The starting design is an 81-residue minibinder with two main helices, and it has no reliably predicted position on its target, a TIGR02391 family protein. All structures and binding outcomes here come from computer prediction, not from experiment.

Target sequence: MNWEELHPKVRQLAEERFNNNFYADAISMTLREVNSIVKAEILRLTGTEYDGINLMRQAFGFQYNNGNLERNARILFVPDLTTESRRNIQDGYRNIFVGAMSAIRNPKAHENMNPDESKTRHLLQLSSLLFIKLEEAGLQIPVE

Starting design: GESDEILLKALRAFLEFLREYDDEWTEEFEEILRRVSDDDDGEDVDEEEIQLDFEERRELEETIREMQEAIELFEALEREQ

Computed backbone of the complex, before any changes:
Amino acid sequence: MNWEELHPKVRQLAEERFNNNFYADAISMTLREVNSIVKAEILRLTGTEYDGINLMRQAFGFQYNNGNLERNARILFVPDLTTESRRNIQDGYRNIFVGAMSAIRNPKAHENMNPDESKTRHLLQLSSLLFIKLEEAGLQIPVE
Amino acid sequence: GESDEILLKALRAFLEFLREYDDEWTEEFEEILRRVSDDDDGEDVDEEEIQLDFEERRELEETIREMQEAIELFEALEREQ
């Protein structure tokens, strides 16, 4: 595992677990931290606490109808939503965050998952990219 | 670019992980339904748990579909580069 190529938050949460073969736990801890960071920012912006899949739709979703942006995304991965390309990119990332949260929604299902080392490396790379995108969007990712 | 290729590899791995999870859940759910069907005195099946499992499965299948849409988007964007 090349921890230096991953976001340092992934290393903080996952390295010990990964080295002890607790692969599902390593993945879950990184995704739960993504959820926690987005939750805190949306609470700050809106005064409302959301969680999981709904949180990601509230954070990154927008409404664009008939040439009008009726609701802006609260956290943007692009400079604005004025072009179709930018709207598609924003929607793409929204779908990625929503999909990622589905993996941690059911603790029983998570406990029964047994990803091998190779799959775990790929899933931790995904977690790393999520943290990177959040930082690029202006969120703080504290690393101890 | 190169970061887009890394993103796509991670997304494909995650989609495959979700599909494997959905397949294992489906097998488990079908086993429950088979026990109910084969044994009418199988009242040990918790109907509330079956309803919750069905709702969780529906949500998982929706997120798998959304993940596939994201992959297709980023594949198209990579081709334009």

Each candidate makes one replacement in the binder and is compared with the baseline, the best design so far.

## Candidate 1: Glu66Gly

Glu66 lies in the binder's second helix, with no contacts that can be assigned in the unplaced starting design. With glycine here, the design is predicted to bind better and becomes the baseline. It now has a defined pose, in which the backbone of Gly66 hydrogen-bonds to target Asn95. Removing the side chain probably lets the helix approach the target closely.

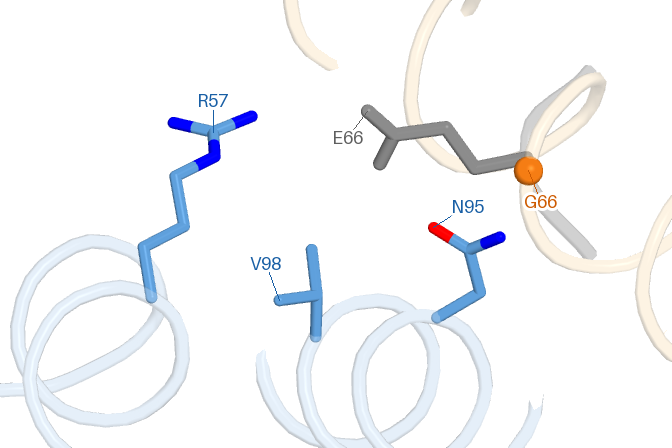
Glu66Gly near target Arg57, Asn95 and Val98, with the old side chain in gray, the new residue in orange and target residues in blue. The close-ups each come from a single predicted structure, whose polar contacts are dashed; a bond that most other predictions lack is treated as absent in the text.

## Candidate 2: Tyr21Asn

Tyr21, in the first helix, rests against target Ala109 and Met113. The predicted effect of asparagine is negative, and the pose becomes uncertain. A short polar amide probably cannot cover these nonpolar residues as the ring does.

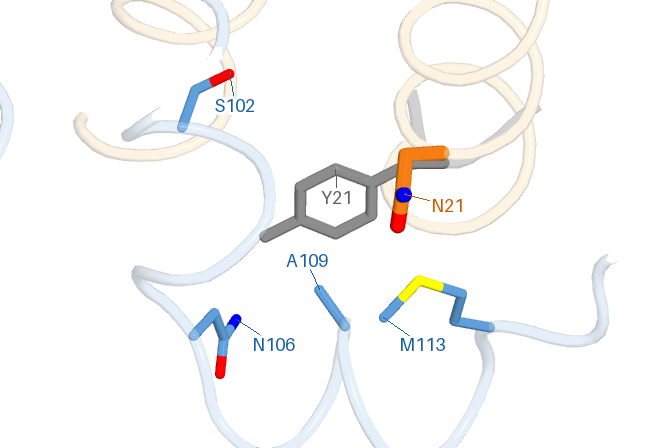
Tyr21Asn with target Ser102, Asn106, Ala109 and Met113.

## Candidate 3: Leu77Val

Leu77, late in the second helix, meets target Ile89. The valine candidate comes out far behind in the prediction, with no dependable placement. Valine is also hydrophobic, but it may be too short to reach Ile89, and its branching next to the backbone suits a helix less well.

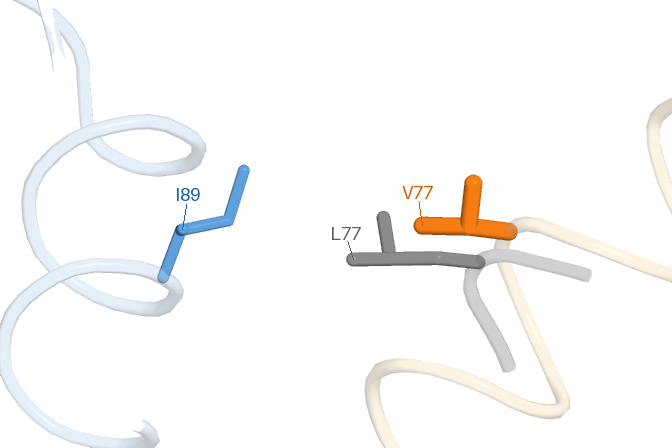
Leu77Val beside target Ile89.

## Candidate 4: Glu20Leu

Glu20, in the first helix, touches target Met113 and forms a salt bridge with target Lys119. The leucine version is expected to be a weaker binder, and its pose is unresolved. Leucine could plausibly lie against methionine, but it cannot pair with a positive charge, so the missing salt bridge is the likely cost.

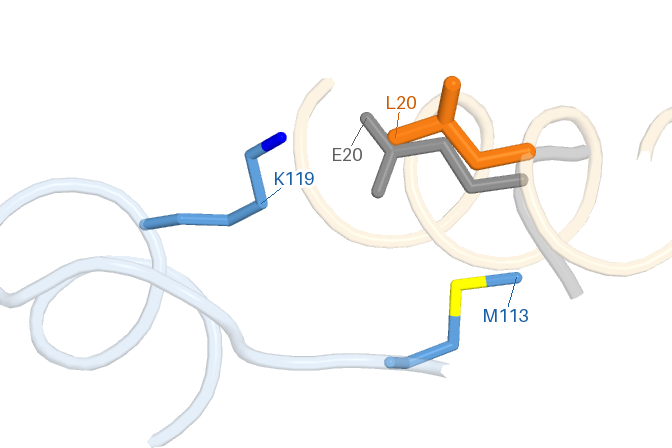
Glu20Leu with target Met113 and Lys119.

## Candidate 5: Lys9Thr

Lys9 of the first helix lies against target His122. Threonine leaves predicted binding about the same, and the baseline keeps lysine. Thr9 still touches His122, suggesting that this contact needs neither length nor charge. Elsewhere, binder Tyr21 and Glu24 lose contact with target Met113, and binder Glu28 loses its hydrogen bond to target Asn112, at no evident net cost.

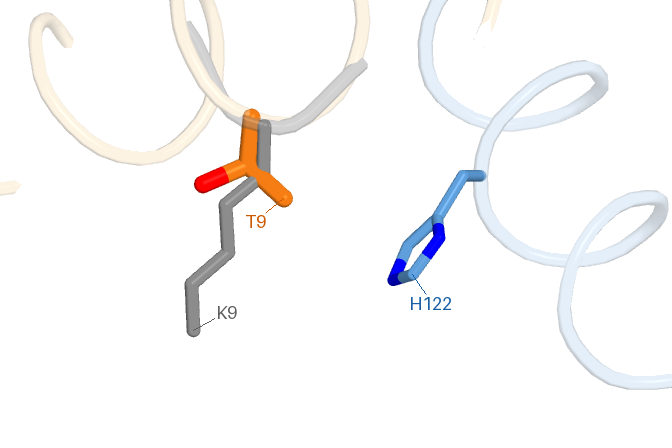
Lys9Thr beside target His122.

## Candidate 6: Glu69Leu

Glu69, in the second helix, only grazes target Asn95. With leucine, the design is predicted to bind much worse and has no settled pose. So faint a contact does not explain the result, though leucine may be poorly suited to a polar edge of the interface.

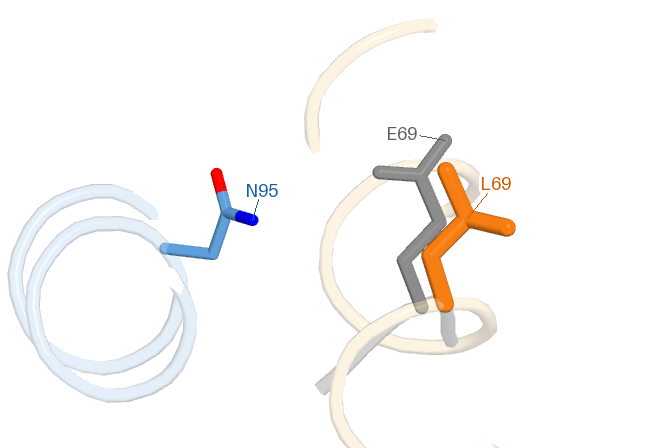
Glu69Leu near target Asn95.

## Candidate 7: Phe74Leu

Phe74 of the second helix covers target Gly92, Tyr93 and Ile96. The predicted effect of leucine is strongly negative, leaving the binder's position in doubt. A glycine leaves room on the surface of a target helix, and a broad ring probably fills that space and meets the neighboring tyrosine better than leucine can.

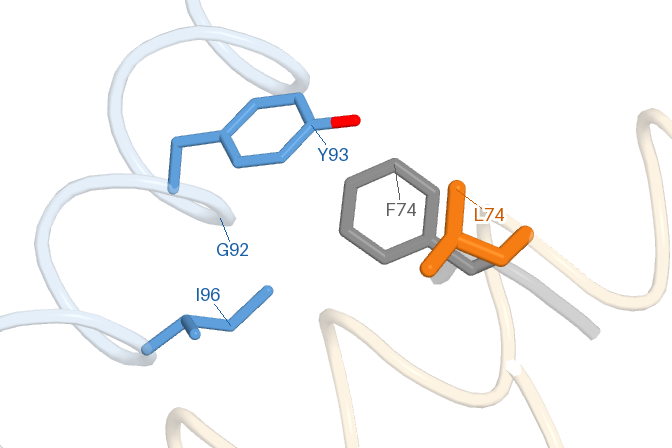
Phe74Leu with target Gly92, Tyr93 and Ile96.

## Candidate 8: Leu18Val

Leu18, in the first helix, sits against target Gly99 and Ala103. Valine puts the design far behind in the prediction, without a reliable pose. These small target residues offer little side chain to meet, so the binder probably has to supply the reach, which valine lacks.

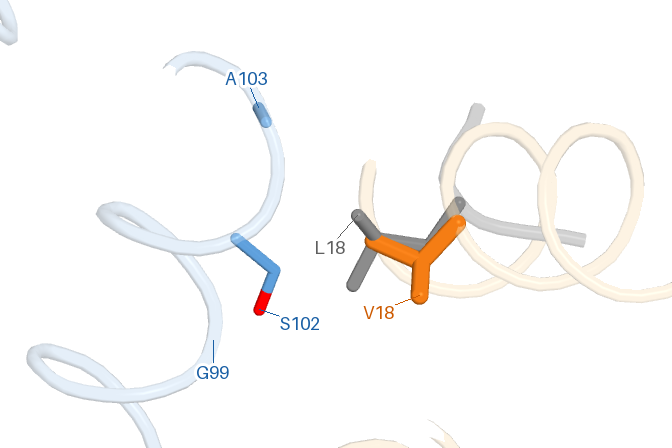
Leu18Val with target Gly99, Ser102 and Ala103.

## Candidate 9: Phe17Glu

Phe17 of the first helix contacts target Ala103, Met113, Pro115 and Leu123. The glutamate candidate is expected to be a weaker binder, and no clear pose emerges. The likely reason is that a charged group gives up favorable contact with water when placed among nonpolar residues.

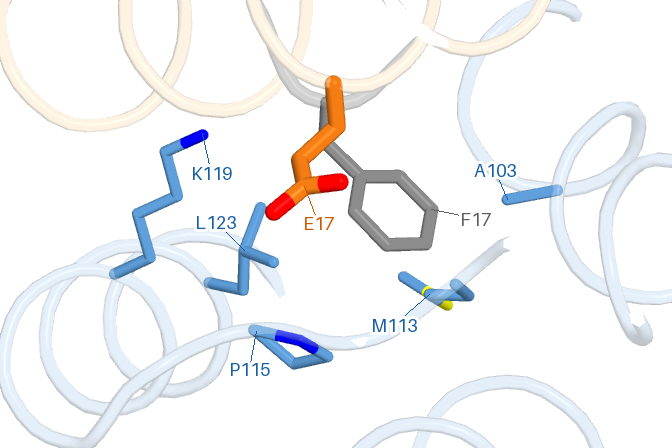
Phe17Glu with target Ala103, Met113, Pro115, Lys119 and Leu123.

## Candidate 10: Leu7Tyr

Leu7, early in the first helix, leans on target Leu129. Tyrosine is predicted to bind far worse, and the placement is no longer dependable. Its rigid ring and polar hydroxyl may be hard to accommodate where two leucines fit together.

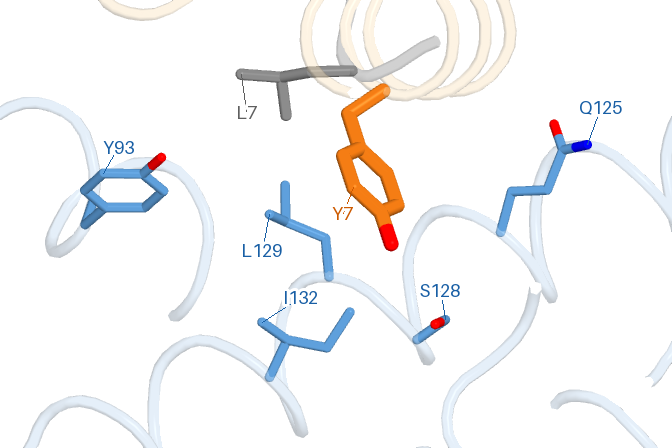
Leu7Tyr with target Tyr93, Gln125, Ser128, Leu129 and Ile132.

## Candidate 11: Leu60Ile

Leu60, in the second helix, makes only marginal contact with target Ser102. The isoleucine candidate falls far behind in the prediction and has no trustworthy pose. Target contacts do not account for this. Since the two residues are isomers, shape may matter, perhaps for the binder's own packing.

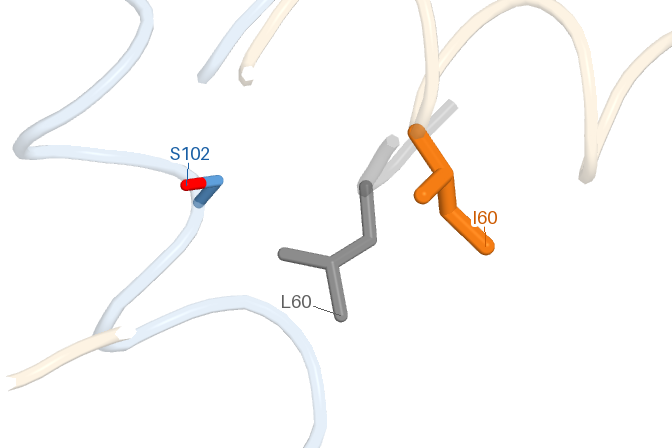
Leu60Ile near target Ser102.

## Candidate 12: Tyr21His

This replacement returns to Tyr21 and its contacts with target Ala109 and Met113. For histidine, the predicted effect is negative, with an uncertain pose. Taken with the asparagine result, this suggests that a ring alone is insufficient and that tyrosine's larger, less polar surface matters.

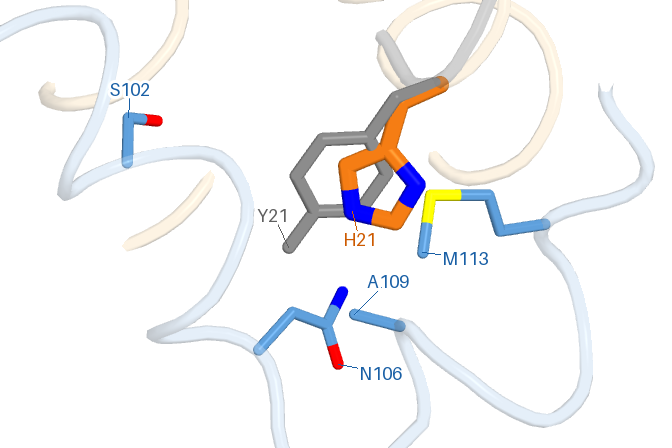
Tyr21His with target Ser102, Asn106, Ala109 and Met113.

## Candidate 13: Leu18Phe

Leu18, lying over target Gly99 and Ala103, now becomes an aromatic residue. This candidate is expected to be a much weaker binder and cannot be placed reliably. Phenylalanine may hold the helices apart, whereas valine seemed too short, so the site appears to call for leucine's size and shape.

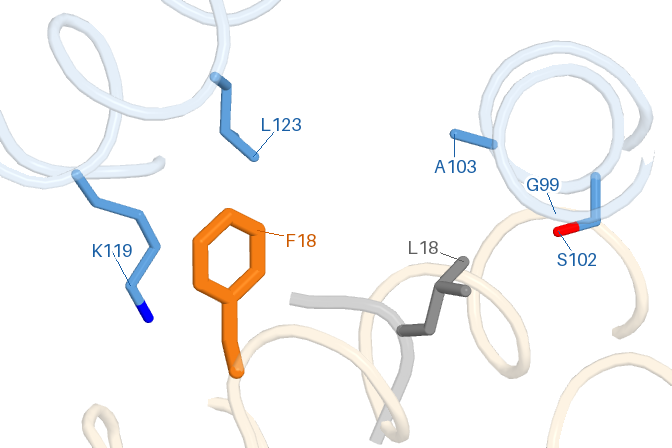
Leu18Phe laid onto the earlier design's pose, with target Gly99, Ser102, Ala103, Lys119 and Leu123.

## Candidate 14: Phe17Leu

Here leucine takes the place of the Phe17 ring among target Ala103, Met113, Pro115 and Leu123. The candidate comes out ahead in the prediction and becomes the baseline, retaining Gly66.

Of those neighbors, Leu17 keeps only Met113. Binder Ile6 gains contact with target Gln125, and binder Thr63 with target Ser102. Meanwhile, binder Ala10, Leu18 and Glu24 part from target Gln125, Gly99 and Met113, respectively. Unlike glutamate, leucine keeps the site nonpolar, and its smaller size may let the binder settle more comfortably.

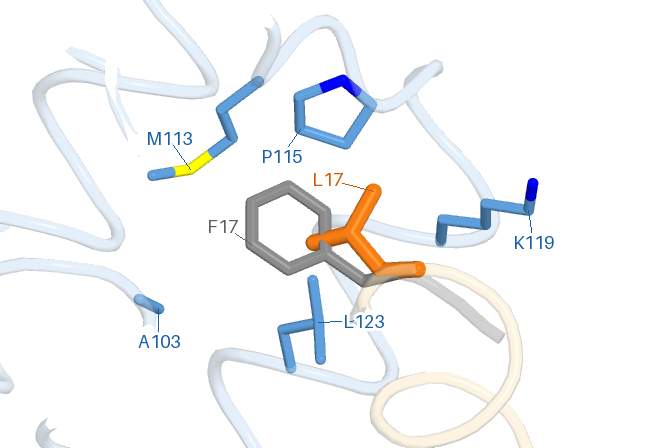
Phe17Leu with target Ala103, Met113, Pro115, Lys119 and Leu123.

## Candidate 15: Leu60Met

In the current baseline, Leu60 of the second helix has no consistent contact with the target. The predicted effect of methionine is strongly negative, and the pose becomes doubtful. As with isoleucine, the interface offers no explanation, and leucine may instead support the binder's fold.

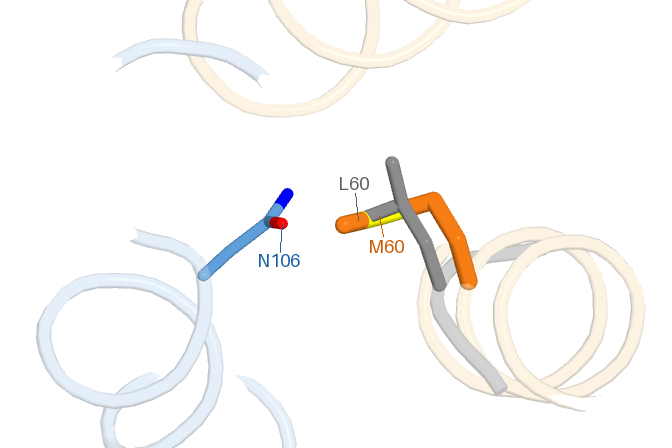
Leu60Met near target Asn106.

## Candidate 16: Glu59Tyr

Glu59, in the second helix, rests on target Ile53 and forms a salt bridge with target Arg57. With tyrosine, the design is predicted to bind much worse and lacks a defined position. The neutral ring cannot reproduce the charge pair, and its bulk may add to the cost.

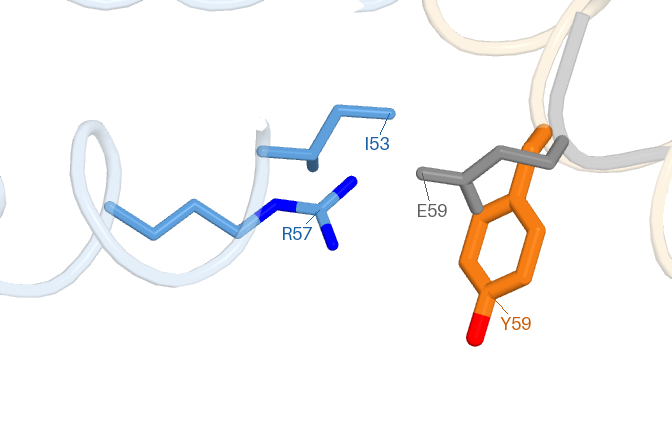
Glu59Tyr with target Ile53 and Arg57.

## Candidate 17: Phe14Leu

Phe14, midway along the first helix, contacts target Gly99, Ala100, Ala103, Leu123 and Leu126. The leucine candidate is expected to be a much stronger binder and becomes the baseline.

Leu14 keeps Gly99, Ala100 and Leu126. Binder Ala13 now reaches target Leu123, and binder Leu18 gains target Ser102 and Ala103. In the second helix, Thr63, Met67 and Phe74 lose their contacts with target Ser102, Ile96 and Gly92, respectively. The ring may have been too bulky for this shallow site, with leucine allowing its neighbors to move closer.

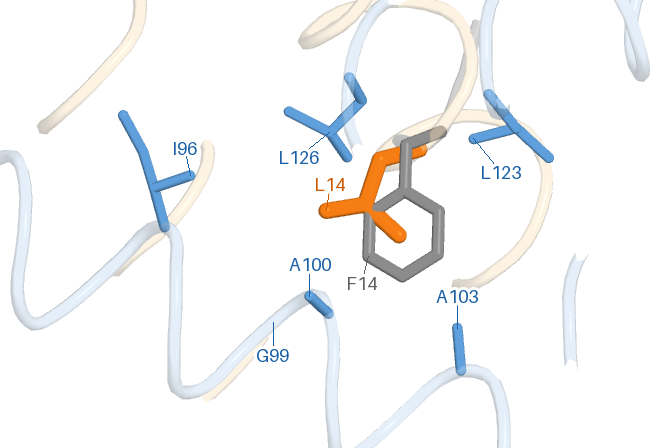
Phe14Leu with target Ile96, Gly99, Ala100, Ala103, Leu123 and Leu126.

## The resulting design

The best design overall carries Phe14Leu + Phe17Leu + Glu66Gly. It is predicted to bind far better than the starting design, and its interface is modelled with confidence.

Final sequence: GESDEILLKALRALLELLREYDDEWTEEFEEILRRVSDDDDGEDVDEEEIQLDFEERRELEETIRGMQEAIELFEALEREQ

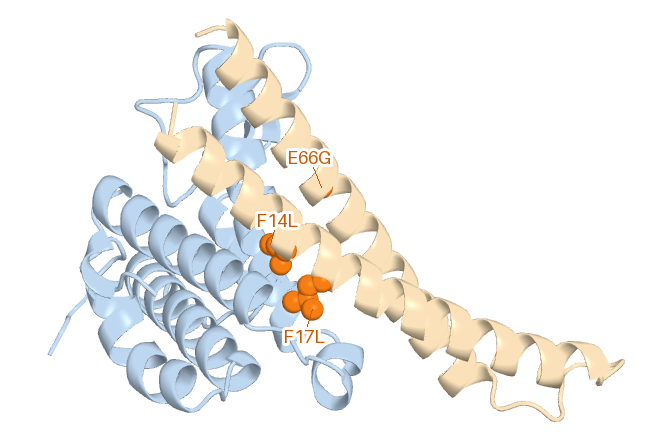
The final complex, with the target in pale blue, the binder in pale orange and the side chains that differ from the start as orange spheres.

## What the target wants from a binder

The predictions favor two helices bringing closely fitted hydrophobic side chains to a largely helical target surface. On the binder's first helix, leucine is preferred at position 14 over target Gly99, Ala100 and Leu126, at 17 against Met113, at 18 against Ser102 and Ala103, and at 7 against Leu129. On the second, Leu77 suits target Ile89, and Gly66 appears to allow a close approach to target Asn95.

Large rings are favored at other positions. Binder Phe74 lies on target Tyr93 and Ile96. Binder Tyr21 contacts target Ala103, Asn106, Lys108 and Ala109, and hydrogen-bonds to the Ala103 backbone.

Around this core, the predictions favor acidic side chains facing the target's positive charges, with binder Glu20 paired to Lys119 and Glu59 to Arg57. Binder Glu16 and Glu28 also form salt bridges, to target Lys119 and Lys108, though neither was varied. Position 9 accepts either lysine or threonine.

The predictions argue against aromatic bulk at 7, 14, 17 and 18, a negative charge at 17, smaller side chains at 18, 21, 74 and 77, and removing the charges at 20 and 59. They also favor keeping Leu60, despite its scant target contact, and Glu69, even though it ends up near the like charge of target Asp91.